Researcher: The target is a UbiD family decarboxylase from Oxalobacteraceae, and the chain here may be only one domain of it. The binder is a 94-residue minibinder. Here are the two starting sequences.
Target: MDNQIKAIIPDDESILIEGRKLVEREEIADVLKAALQRDPDFILVIEPIVNAPYMGVGKLLYTCQRIGVPPENLRYTMENGEVVTFDELRARTPAEPV
Starting binder: SLLEEIKEKVEEELEERFEELEEESEDKELGGASKLEIIILFFEIIRDVYNFLKEVEEEEEEGESGEDIEIKLKALMKKVDEKVKEIKKIIKKR

In silico complex, binder last:
Amino acid sequence: MDNQIKAIIPDDESILIEGRKLVEREEIADVLKAALQRDPDFILVIEPIVNAPYMGVGKLLYTCQRIGVPPENLRYTMENGEVVTFDELRARTPAEPV
Amino acid sequence: SLLEEIKEKVEEELEERFEELEEESEDKELGGASKLEIIILFFEIIRDVYNFLKEVEEEEEEGESGEDIEIKLKALMKKVDEKVKEIKKIIKKR
Repeated sequence: MDNQIKAIIPDDESILIEGRKLVEREEIADVLKAALQRDPDFILVIEPIVNAPYMGVGKLLYTCQRIGVPPENLRYTMENGEVVTFDELRARTPAEPV
Repeated sequence: SLLEEIKEKVEEELEERFEELEEESEDKELGGASKLEIIILFFEIIRDVYNFLKEVEEEEEEGESGEDIEIKLKALMKKVDEKVKEIKKIIKKR
């Protein structure tokens, strides 16, 4: 079944989910909370637009933590279109050397 | 409950740190690799918090005392603050 929800991050002020523009934190939280209630195993696919502000993604992640979305439910969409876990993302993005 | 008390404490601490980062990040342009590192650090923070809260929940169910939890909370916040400091360094680098 389709238990995936895509969150497109176009800028640092809004998030697009299911074709709807969400600006307020409470709007985002309500949508994600409803999704979690429908299916605790739903997968949130985070898709930042190229050059999207990192704080927009950070706000989404913080909201997920507050409402209890498990980290293993989160996915990240790379620039090449590949959807990966954050462990896979870290493995492909080594920390800056000293 | 113990879980709820710890959860409220952690949420207050995280909100303070995210507010600090929001202020420091305003109008900063960063390269793509730096942005990605910050995004990964945000994820690692929320994962560490989630894992800690799962441990608190499991210890409460087993009837263990709160003394181990207090040590783990301090360790969690040290890890969180180290990652927040790293994010701030990346922001300031450019």
What does the site look like?

Modeller: Its center is a largely non-polar helical stretch of the target, with Y54, M55, V57, G58, L61 and Y62. Around it lie the target's strand residues L74 and Y76, the loop prolines P70 and P71, and F86 and L89. Charges sit among these: the target's R25, K59, R66 and R90 are positive, while its D87 and E79 are negative. The binder covers the site mainly with helices 1 and 2. The structures and the binding outcomes discussed here are all calculated; no experiment stands behind them.

Researcher: And how do the trials proceed?

Modeller: Each starts from the working design, which at first is the starting binder. Replacements are carried forward only if they bring a predicted gain.

Researcher: The first trial is Y50F. Y50 is in the binder's helix 2, against the target's P70 and P71. Does it need its hydroxyl?

Modeller: Apparently not: there is no meaningful predicted change, and the working design stays. F50 rests on the same two prolines. The likely reason is that the aromatic ring supplies most of the contact, with or without the hydroxyl.

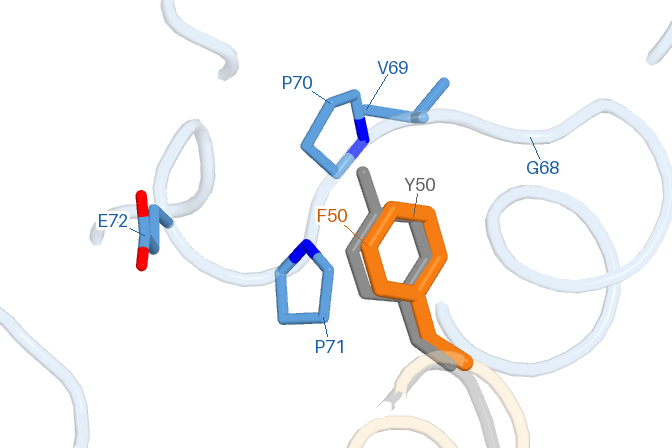
Close-up of Y50F with the target's G68, V69, P70, P71 and E72; the old side chain is gray, the new one orange and the target's residues blue. In every panel, a dashed line is a polar contact in that particular model; only those that persist from model to model count as bonds in the text.

Researcher: Next come I40D, R47K and L53S together, all in helix 2. I40 sits against the target's L89, R90 and T93. R47 contacts P71 and pairs with D87, and L53 only grazes Q65. What happens?

Modeller: A predicted loss, so none is kept. D40 touches only R90, K47 is left near that same positive residue, and S53 has no lasting contact. The binder's E37 also loses its salt bridge with R90. Losing non-polar contact at 40 probably contributes, but the trial can't separate the three.

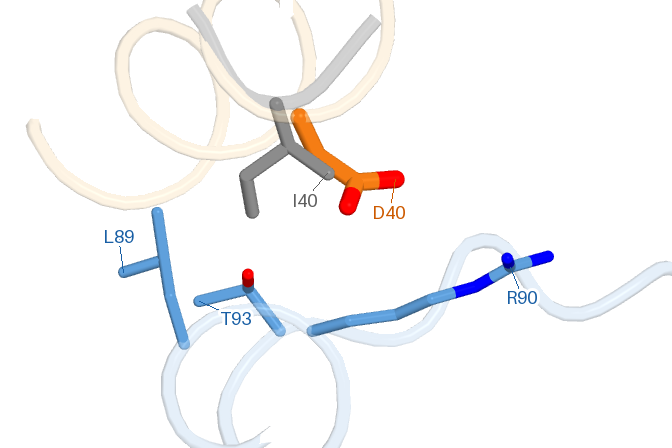
Close-up of I40D with the target's L89, R90 and T93.

Researcher: Then E15D, E44N and R47K. E15, in helix 1, lies loosely near the target's R25 and Y62. E44 forms a salt bridge with R90, and R47 has the contacts just described. Does this set do better?

Modeller: It comes out level with the working design, which stays. D15 gains hydrogen bonds to Y62 and a salt bridge with R66. At the other end, N44 keeps only a hydrogen bond to R90, K47 loses the pairing with D87, and E37 again lets go of R90. Polar gains and losses may simply offset each other.

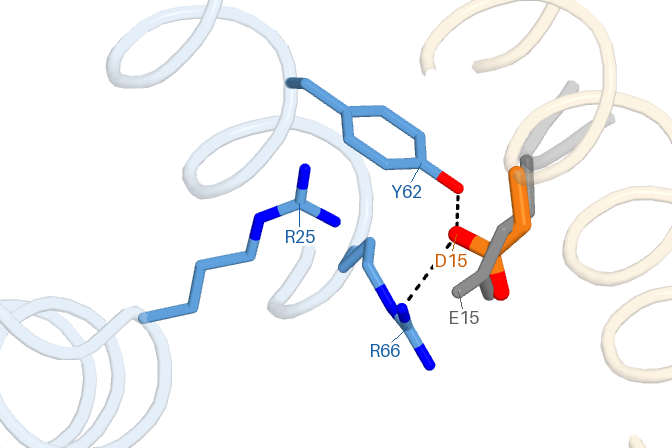
Close-up of E15D with the target's R25, Y62 and R66.

Researcher: Now K9E, F18L and I38V. K9 touches nothing on the target, F18 in helix 1 covers G58 and Y62, and I38 in helix 2 covers Y54. Is anything gained?

Modeller: Nothing clear; the prediction is a near tie, and all three are dropped. E9 is still without a contact, L18 keeps Y62 but not G58, and V38 stays on Y54. These are modest changes among non-polar side chains, which may be why the result barely moves.

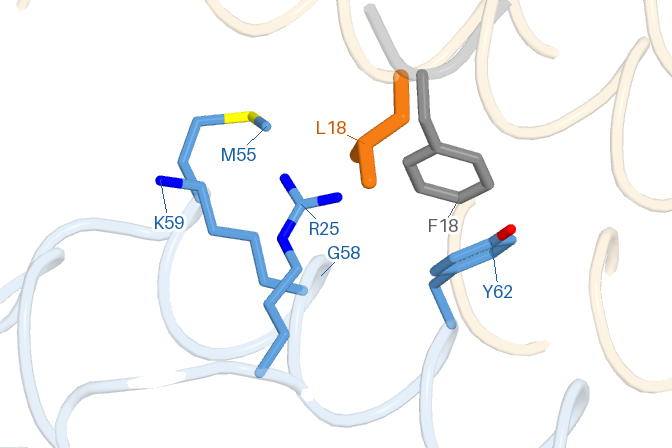
Close-up of F18L with the target's R25, M55, G58, K59 and Y62.

Researcher: The next trial joins I38V, Y50P and L53A. I38 covers the target's Y54, Y50 the two prolines, and L53 only brushes Q65. How does it fare?

Modeller: It underperforms the working design in silico and is set aside. V38 holds Y54, P50 keeps P71 but not P70, and A53 reaches nothing steadily. Proline is a poor fit within a helix, so Y50P is a reasonable suspect, though not an isolated one.

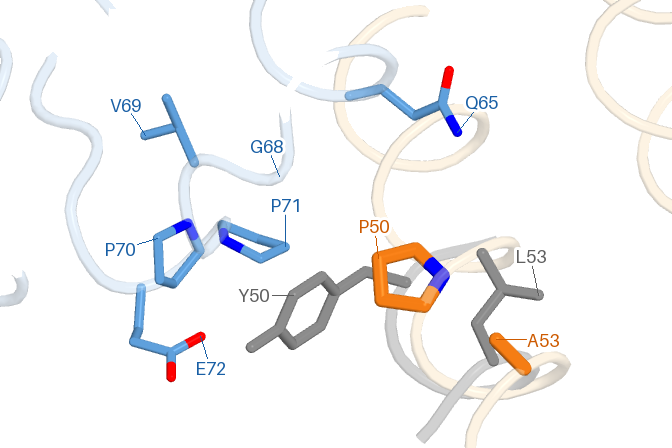
Close-up of Y50P and L53A with the target's Q65, G68, V69, P70, P71 and E72.

Researcher: L53I is tried alone. L53 has that same slight contact with the target's Q65. Does its shape matter?

Modeller: Not visibly: the predicted binding is about the same, and L53 stays. I53 also just grazes Q65. Exchanging one non-polar side chain for another of equal size at the margin seems to count for little.

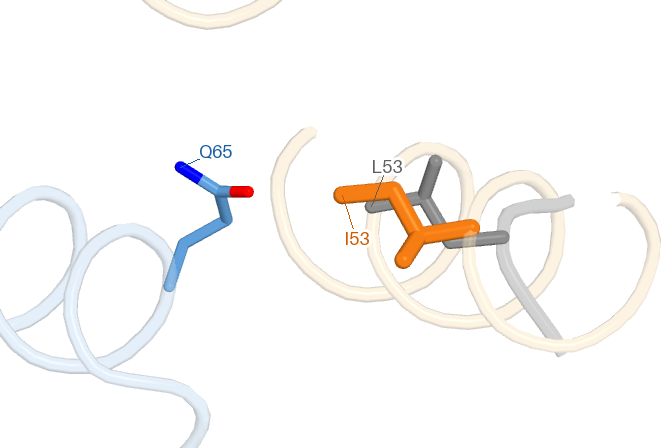
Close-up of L53I with the target's Q65.

Researcher: E15F puts an aromatic ring where E15 lies loosely near the target's R25 and Y62. Does the ring find a better hold?

Modeller: No. It performs on a par with the working design, so E15 remains. F15 has the same loose contact with R25 and Y62, which fits the lack of change.

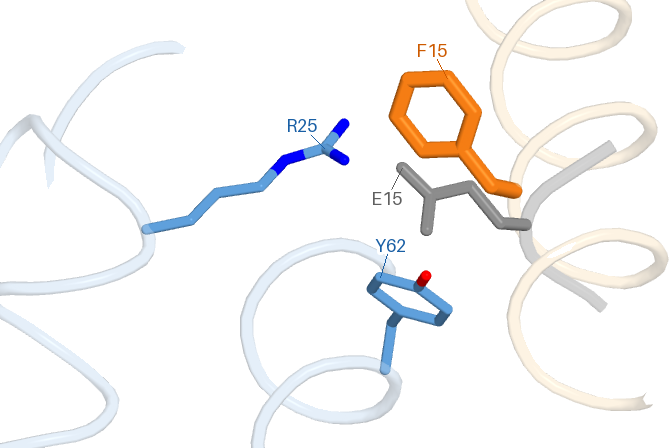
Close-up of E15F with the target's R25 and Y62.

Researcher: F18E, F42V and V49L come together. F18 covers the target's G58 and Y62, F42 covers M55 and G58, and V49 covers Q65. Can a charge at 18 pay its way?

Modeller: Not in this company; the set shows a predicted loss and is rejected. E18 does form a salt bridge with R25 and still touches Y62. V42 shifts to L61 and Y62, L49 stays on Q65, and the binder's I91 loses Y54. Less non-polar surface at 18 and 42 is a likely cause, but the shares are unknown.

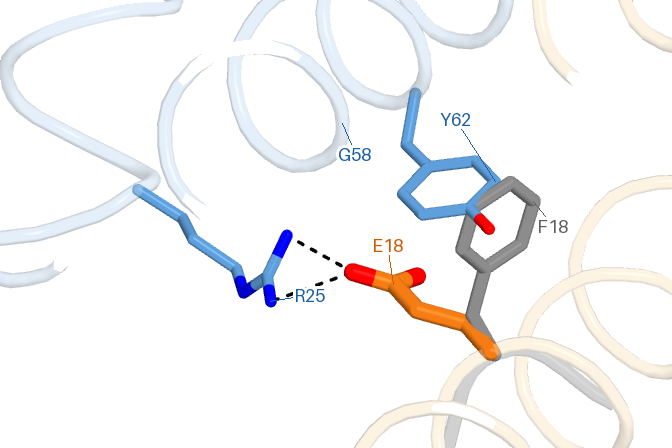
Close-up of F18E with the target's R25, G58 and Y62.

Researcher: V49A trims a helix 2 residue that rests on the target's Q65. Is the lost bulk missed?

Modeller: Hardly. The trial gives no real predicted change, and V49 stays. A49 still touches Q65, and the binder's L14 now reaches it too, which may make up for the smaller side chain.

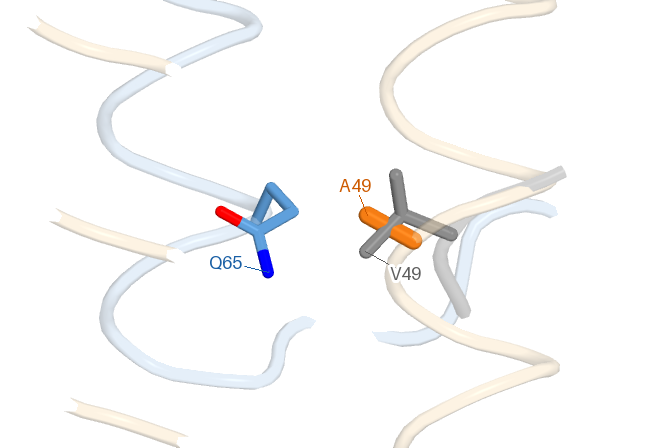
Close-up of V49A with the target's Q65.

Researcher: F18L returns, this time by itself. F18 covers the target's G58 and Y62. Does it behave differently alone?

Modeller: It does: F18L outperforms the working design in silico and becomes part of it. L18 touches M55, K59 and Y62, and K35 now also rests on A52, while E22 gives up its salt bridge with R25. Leucine's smaller, flexible side chain may suit this non-polar patch better. Why the gain is absent alongside K9E and I38V, the contacts don't say.

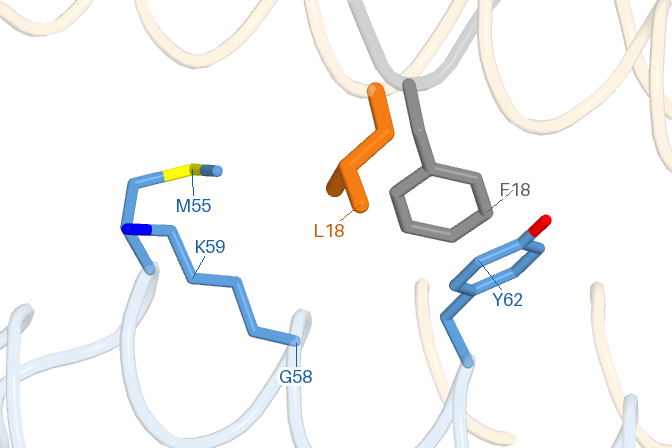
Close-up of F18L with the target's M55, G58, K59 and Y62.

Researcher: With L18 in place, F43E is next. F43, in helix 2, lies among the target's P71, L74 and F86. Could a glutamate use the nearby R90?

Modeller: It does, yet the result is a predicted loss, and F43 is retained. E43 pairs with R90 and touches F86, but P71 and L74 are abandoned. A charged side chain probably suits this non-polar pocket poorly, and one salt bridge doesn't appear to compensate.

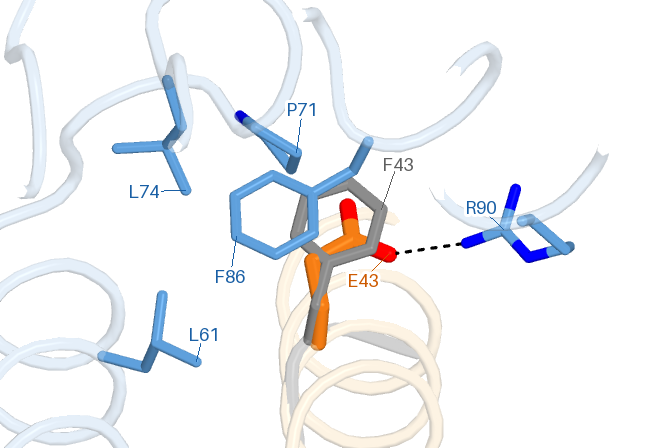
Close-up of F43E with the target's L61, P71, L74, F86 and R90.

Researcher: E15H comes next. In the present working design, E15 has a salt bridge with the target's R25 and a hydrogen bond to Y62. Surely those matter?

Modeller: Less than one might think: the prediction is essentially unchanged, and E15 stays. H15 has only a light touch on R25 and Y62. The polar contacts at 15 seem to add little to the predicted binding.

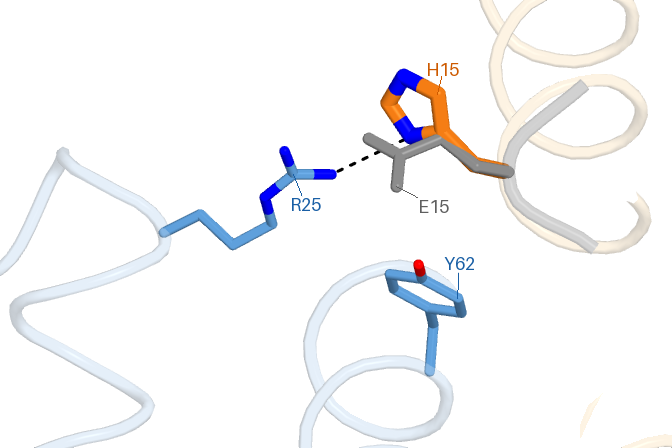
Close-up of E15H with the target's R25 and Y62.

Researcher: L14I, L21W and E37M form the next trial. L14 covers the target's Y62, L21 covers M55, and E37 has a salt bridge with R90. What do they do together?

Modeller: They cause a large predicted loss, and the working design is kept. I14 holds Y62, W21 adds Y54 to M55, and M37 swaps R90 for T93 and A95. The binder's E22 also loses its salt bridge with K59. New non-polar contacts don't rescue the set, and nothing shows which replacement does the damage.

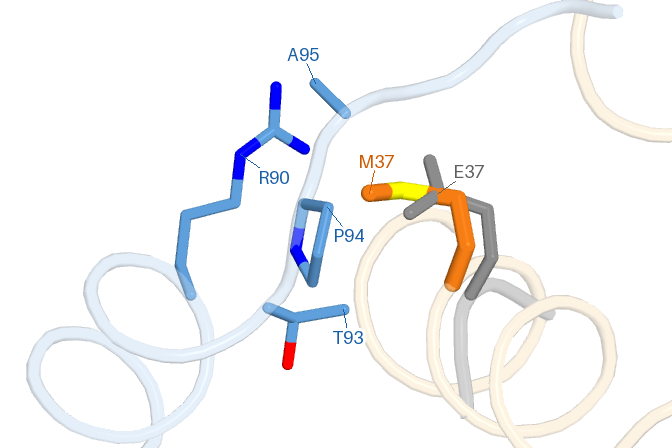
Close-up of E37M with the target's R90, T93, P94 and A95.

Researcher: I39T targets a helix 2 residue that touches Y54, V57 and Y76 on the target. Is a smaller, more polar side chain acceptable?

Modeller: It brings a predicted loss, so I39 stays. T39 keeps V57 and Y76 but loses Y54. Threonine's hydroxyl is probably out of place against such non-polar neighbors.

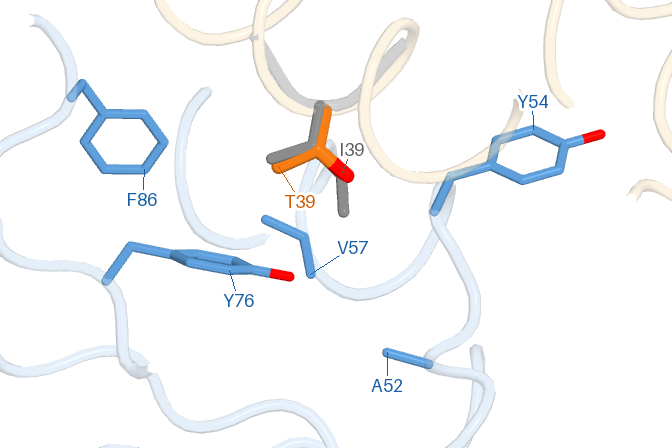
Close-up of I39T with the target's A52, Y54, V57, Y76 and F86.

Researcher: Back to the pocket formed by the target's P71, L74 and F86, now with F43L. Leucine is at least non-polar. Is that enough?

Modeller: Far from it: this is a large predicted loss, and F43 remains. L43 touches F86 and L61 but neither P71 nor L74. The pocket seems to want an aromatic ring, though the contacts don't explain why leucine falls further than glutamate.

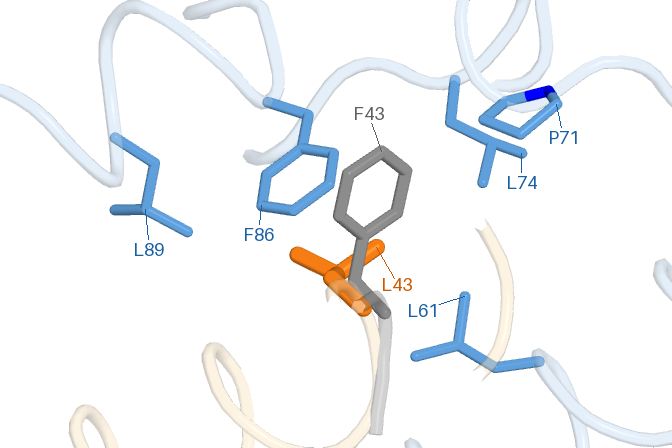
Close-up of F43L with the target's L61, P71, L74, F86 and L89.

Researcher: F43Y keeps the ring, and arrives with E11K and K35H. E11 makes a backbone hydrogen bond to the target's Y62 and touches R66. K35 reaches N51, A52 and Y54, with a side-chain hydrogen bond to the backbone of N51. Does this trio hold up?

Modeller: It roughly matches the working design, which therefore stays. Y43 retains P71, L74 and F86, in keeping with a preference for a ring. K11 touches R66 without the bond to Y62, H35 keeps A52 and Y54, and the binder's R47 loses its salt bridge with D87. Individual effects could be canceling out.

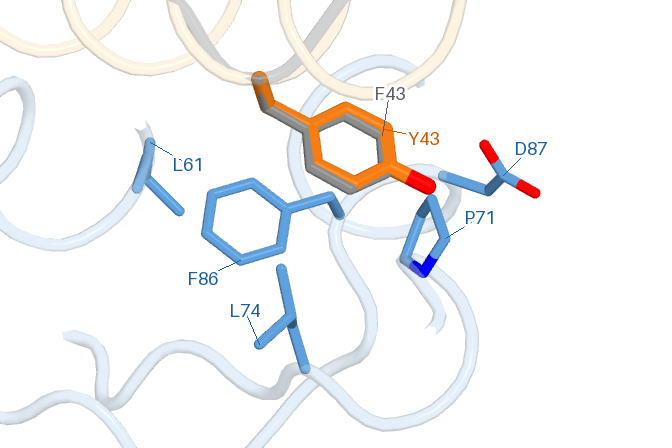
Close-up of F43Y with the target's L61, P71, L74, F86 and D87.

Researcher: I39M revisits the residue against the target's Y54, V57 and Y76, with a non-polar side chain this time. Does that satisfy the site?

Modeller: No, it underperforms in silico, and I39 is kept. M39 touches all three of the same residues, so the contacts don't account for the loss. Methionine is more flexible than isoleucine, which may make it costlier to hold in place.

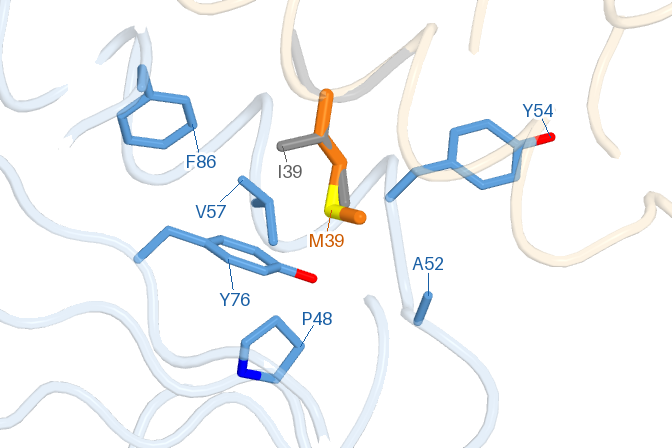
Close-up of I39M with the target's P48, A52, Y54, V57, Y76 and F86.

Researcher: E11N, G32L and E37Q are tried as a group. E11 has its backbone bond to the target's Y62 and its contact with R66, G32 touches nothing, and E37 pairs with R90. What is the verdict?

Modeller: A predicted gain, so all three join the working design. N11 keeps both of E11's contacts. L32 now reaches E79, and Q37 trades the salt bridge for a side-chain hydrogen bond to the backbone of P94. The added contact at 32 may help, but the credit belongs to the group.

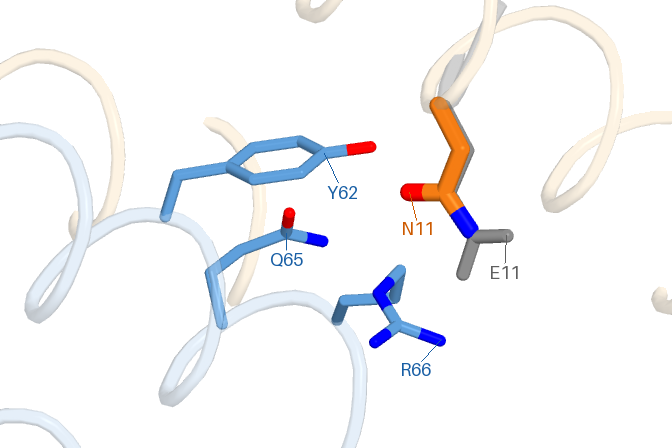
Close-up of E11N with the target's Y62, Q65 and R66.

Researcher: I40L is next. I40 rests on the target's L89, R90 and T93. Is leucine as good?

Modeller: About as good: no predicted gain or loss worth the name, so I40 stays. L40 touches the same three residues, as expected for a side chain of the same size and polarity.

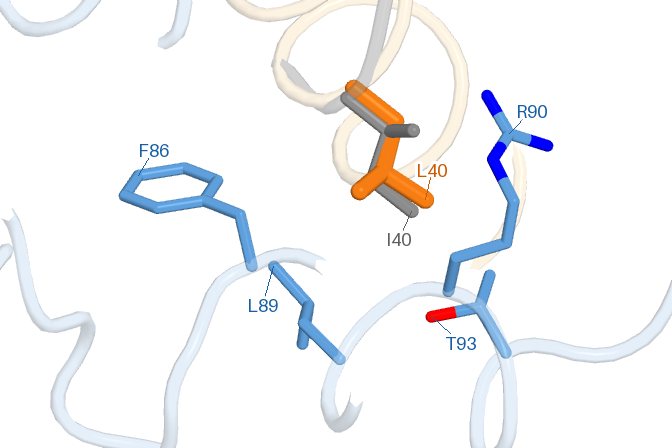
Close-up of I40L with the target's F86, L89, R90 and T93.

Researcher: Where does that leave the working design?

Modeller: The best design carries F18L, E11N, G32L and E37Q, and it outperforms the starting binder in silico.
Final binder: SLLEEIKEKVNEELEERLEELEEESEDKELGLASKLQIIILFFEIIRDVYNFLKEVEEEEEEGESGEDIEIKLKALMKKVDEKVKEIKKIIKKR

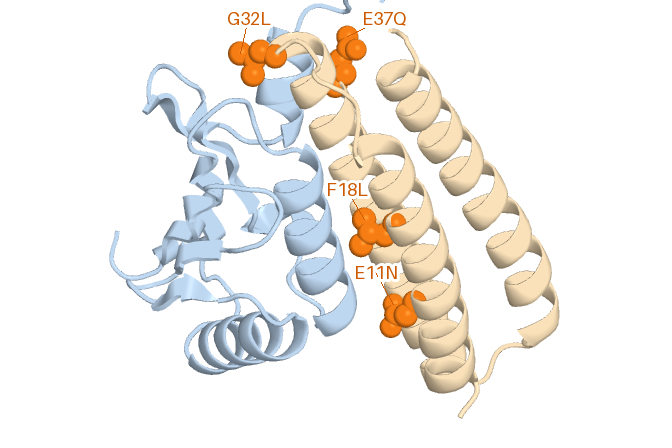
The whole final complex, with the target in pale blue, the binder in pale orange and the side chains that differ from the start as orange spheres.

Researcher: So what does this target want from a binder?

Modeller: The predictions favor a non-polar core on helix 2. Position 39 wants isoleucine, against the target's Y54, V57 and Y76; threonine and methionine each lose when tried alone. Position 43 wants an aromatic ring among P71, L74 and F86. Glutamate and leucine both fail there alone, while tyrosine holds level, though only seen in a group. Position 40 accepts isoleucine or leucine beside L89; aspartate appears only in a losing group.

Researcher: And the rest?

Modeller: On helix 1, leucine at 18 is favored near M55, K59 and Y62, and a charge there is doubtful. At 50, either tyrosine or phenylalanine suits P70 and P71, while proline is best avoided, with the caution that it was never tested alone. Position 15 is forgiving, as are single non-polar exchanges at 49 and 53. Asparagine at 11, leucine at 32 and glutamine at 37 are supported only as a set.

Researcher: What is the general warning?

Modeller: Don't give up non-polar fit in the core for a salt bridge. E43 gains one with R90 and still shows a predicted loss. Polar contacts at the rim, such as those of E15, can go with little predicted effect. Whether any of this holds for real binding remains to be measured.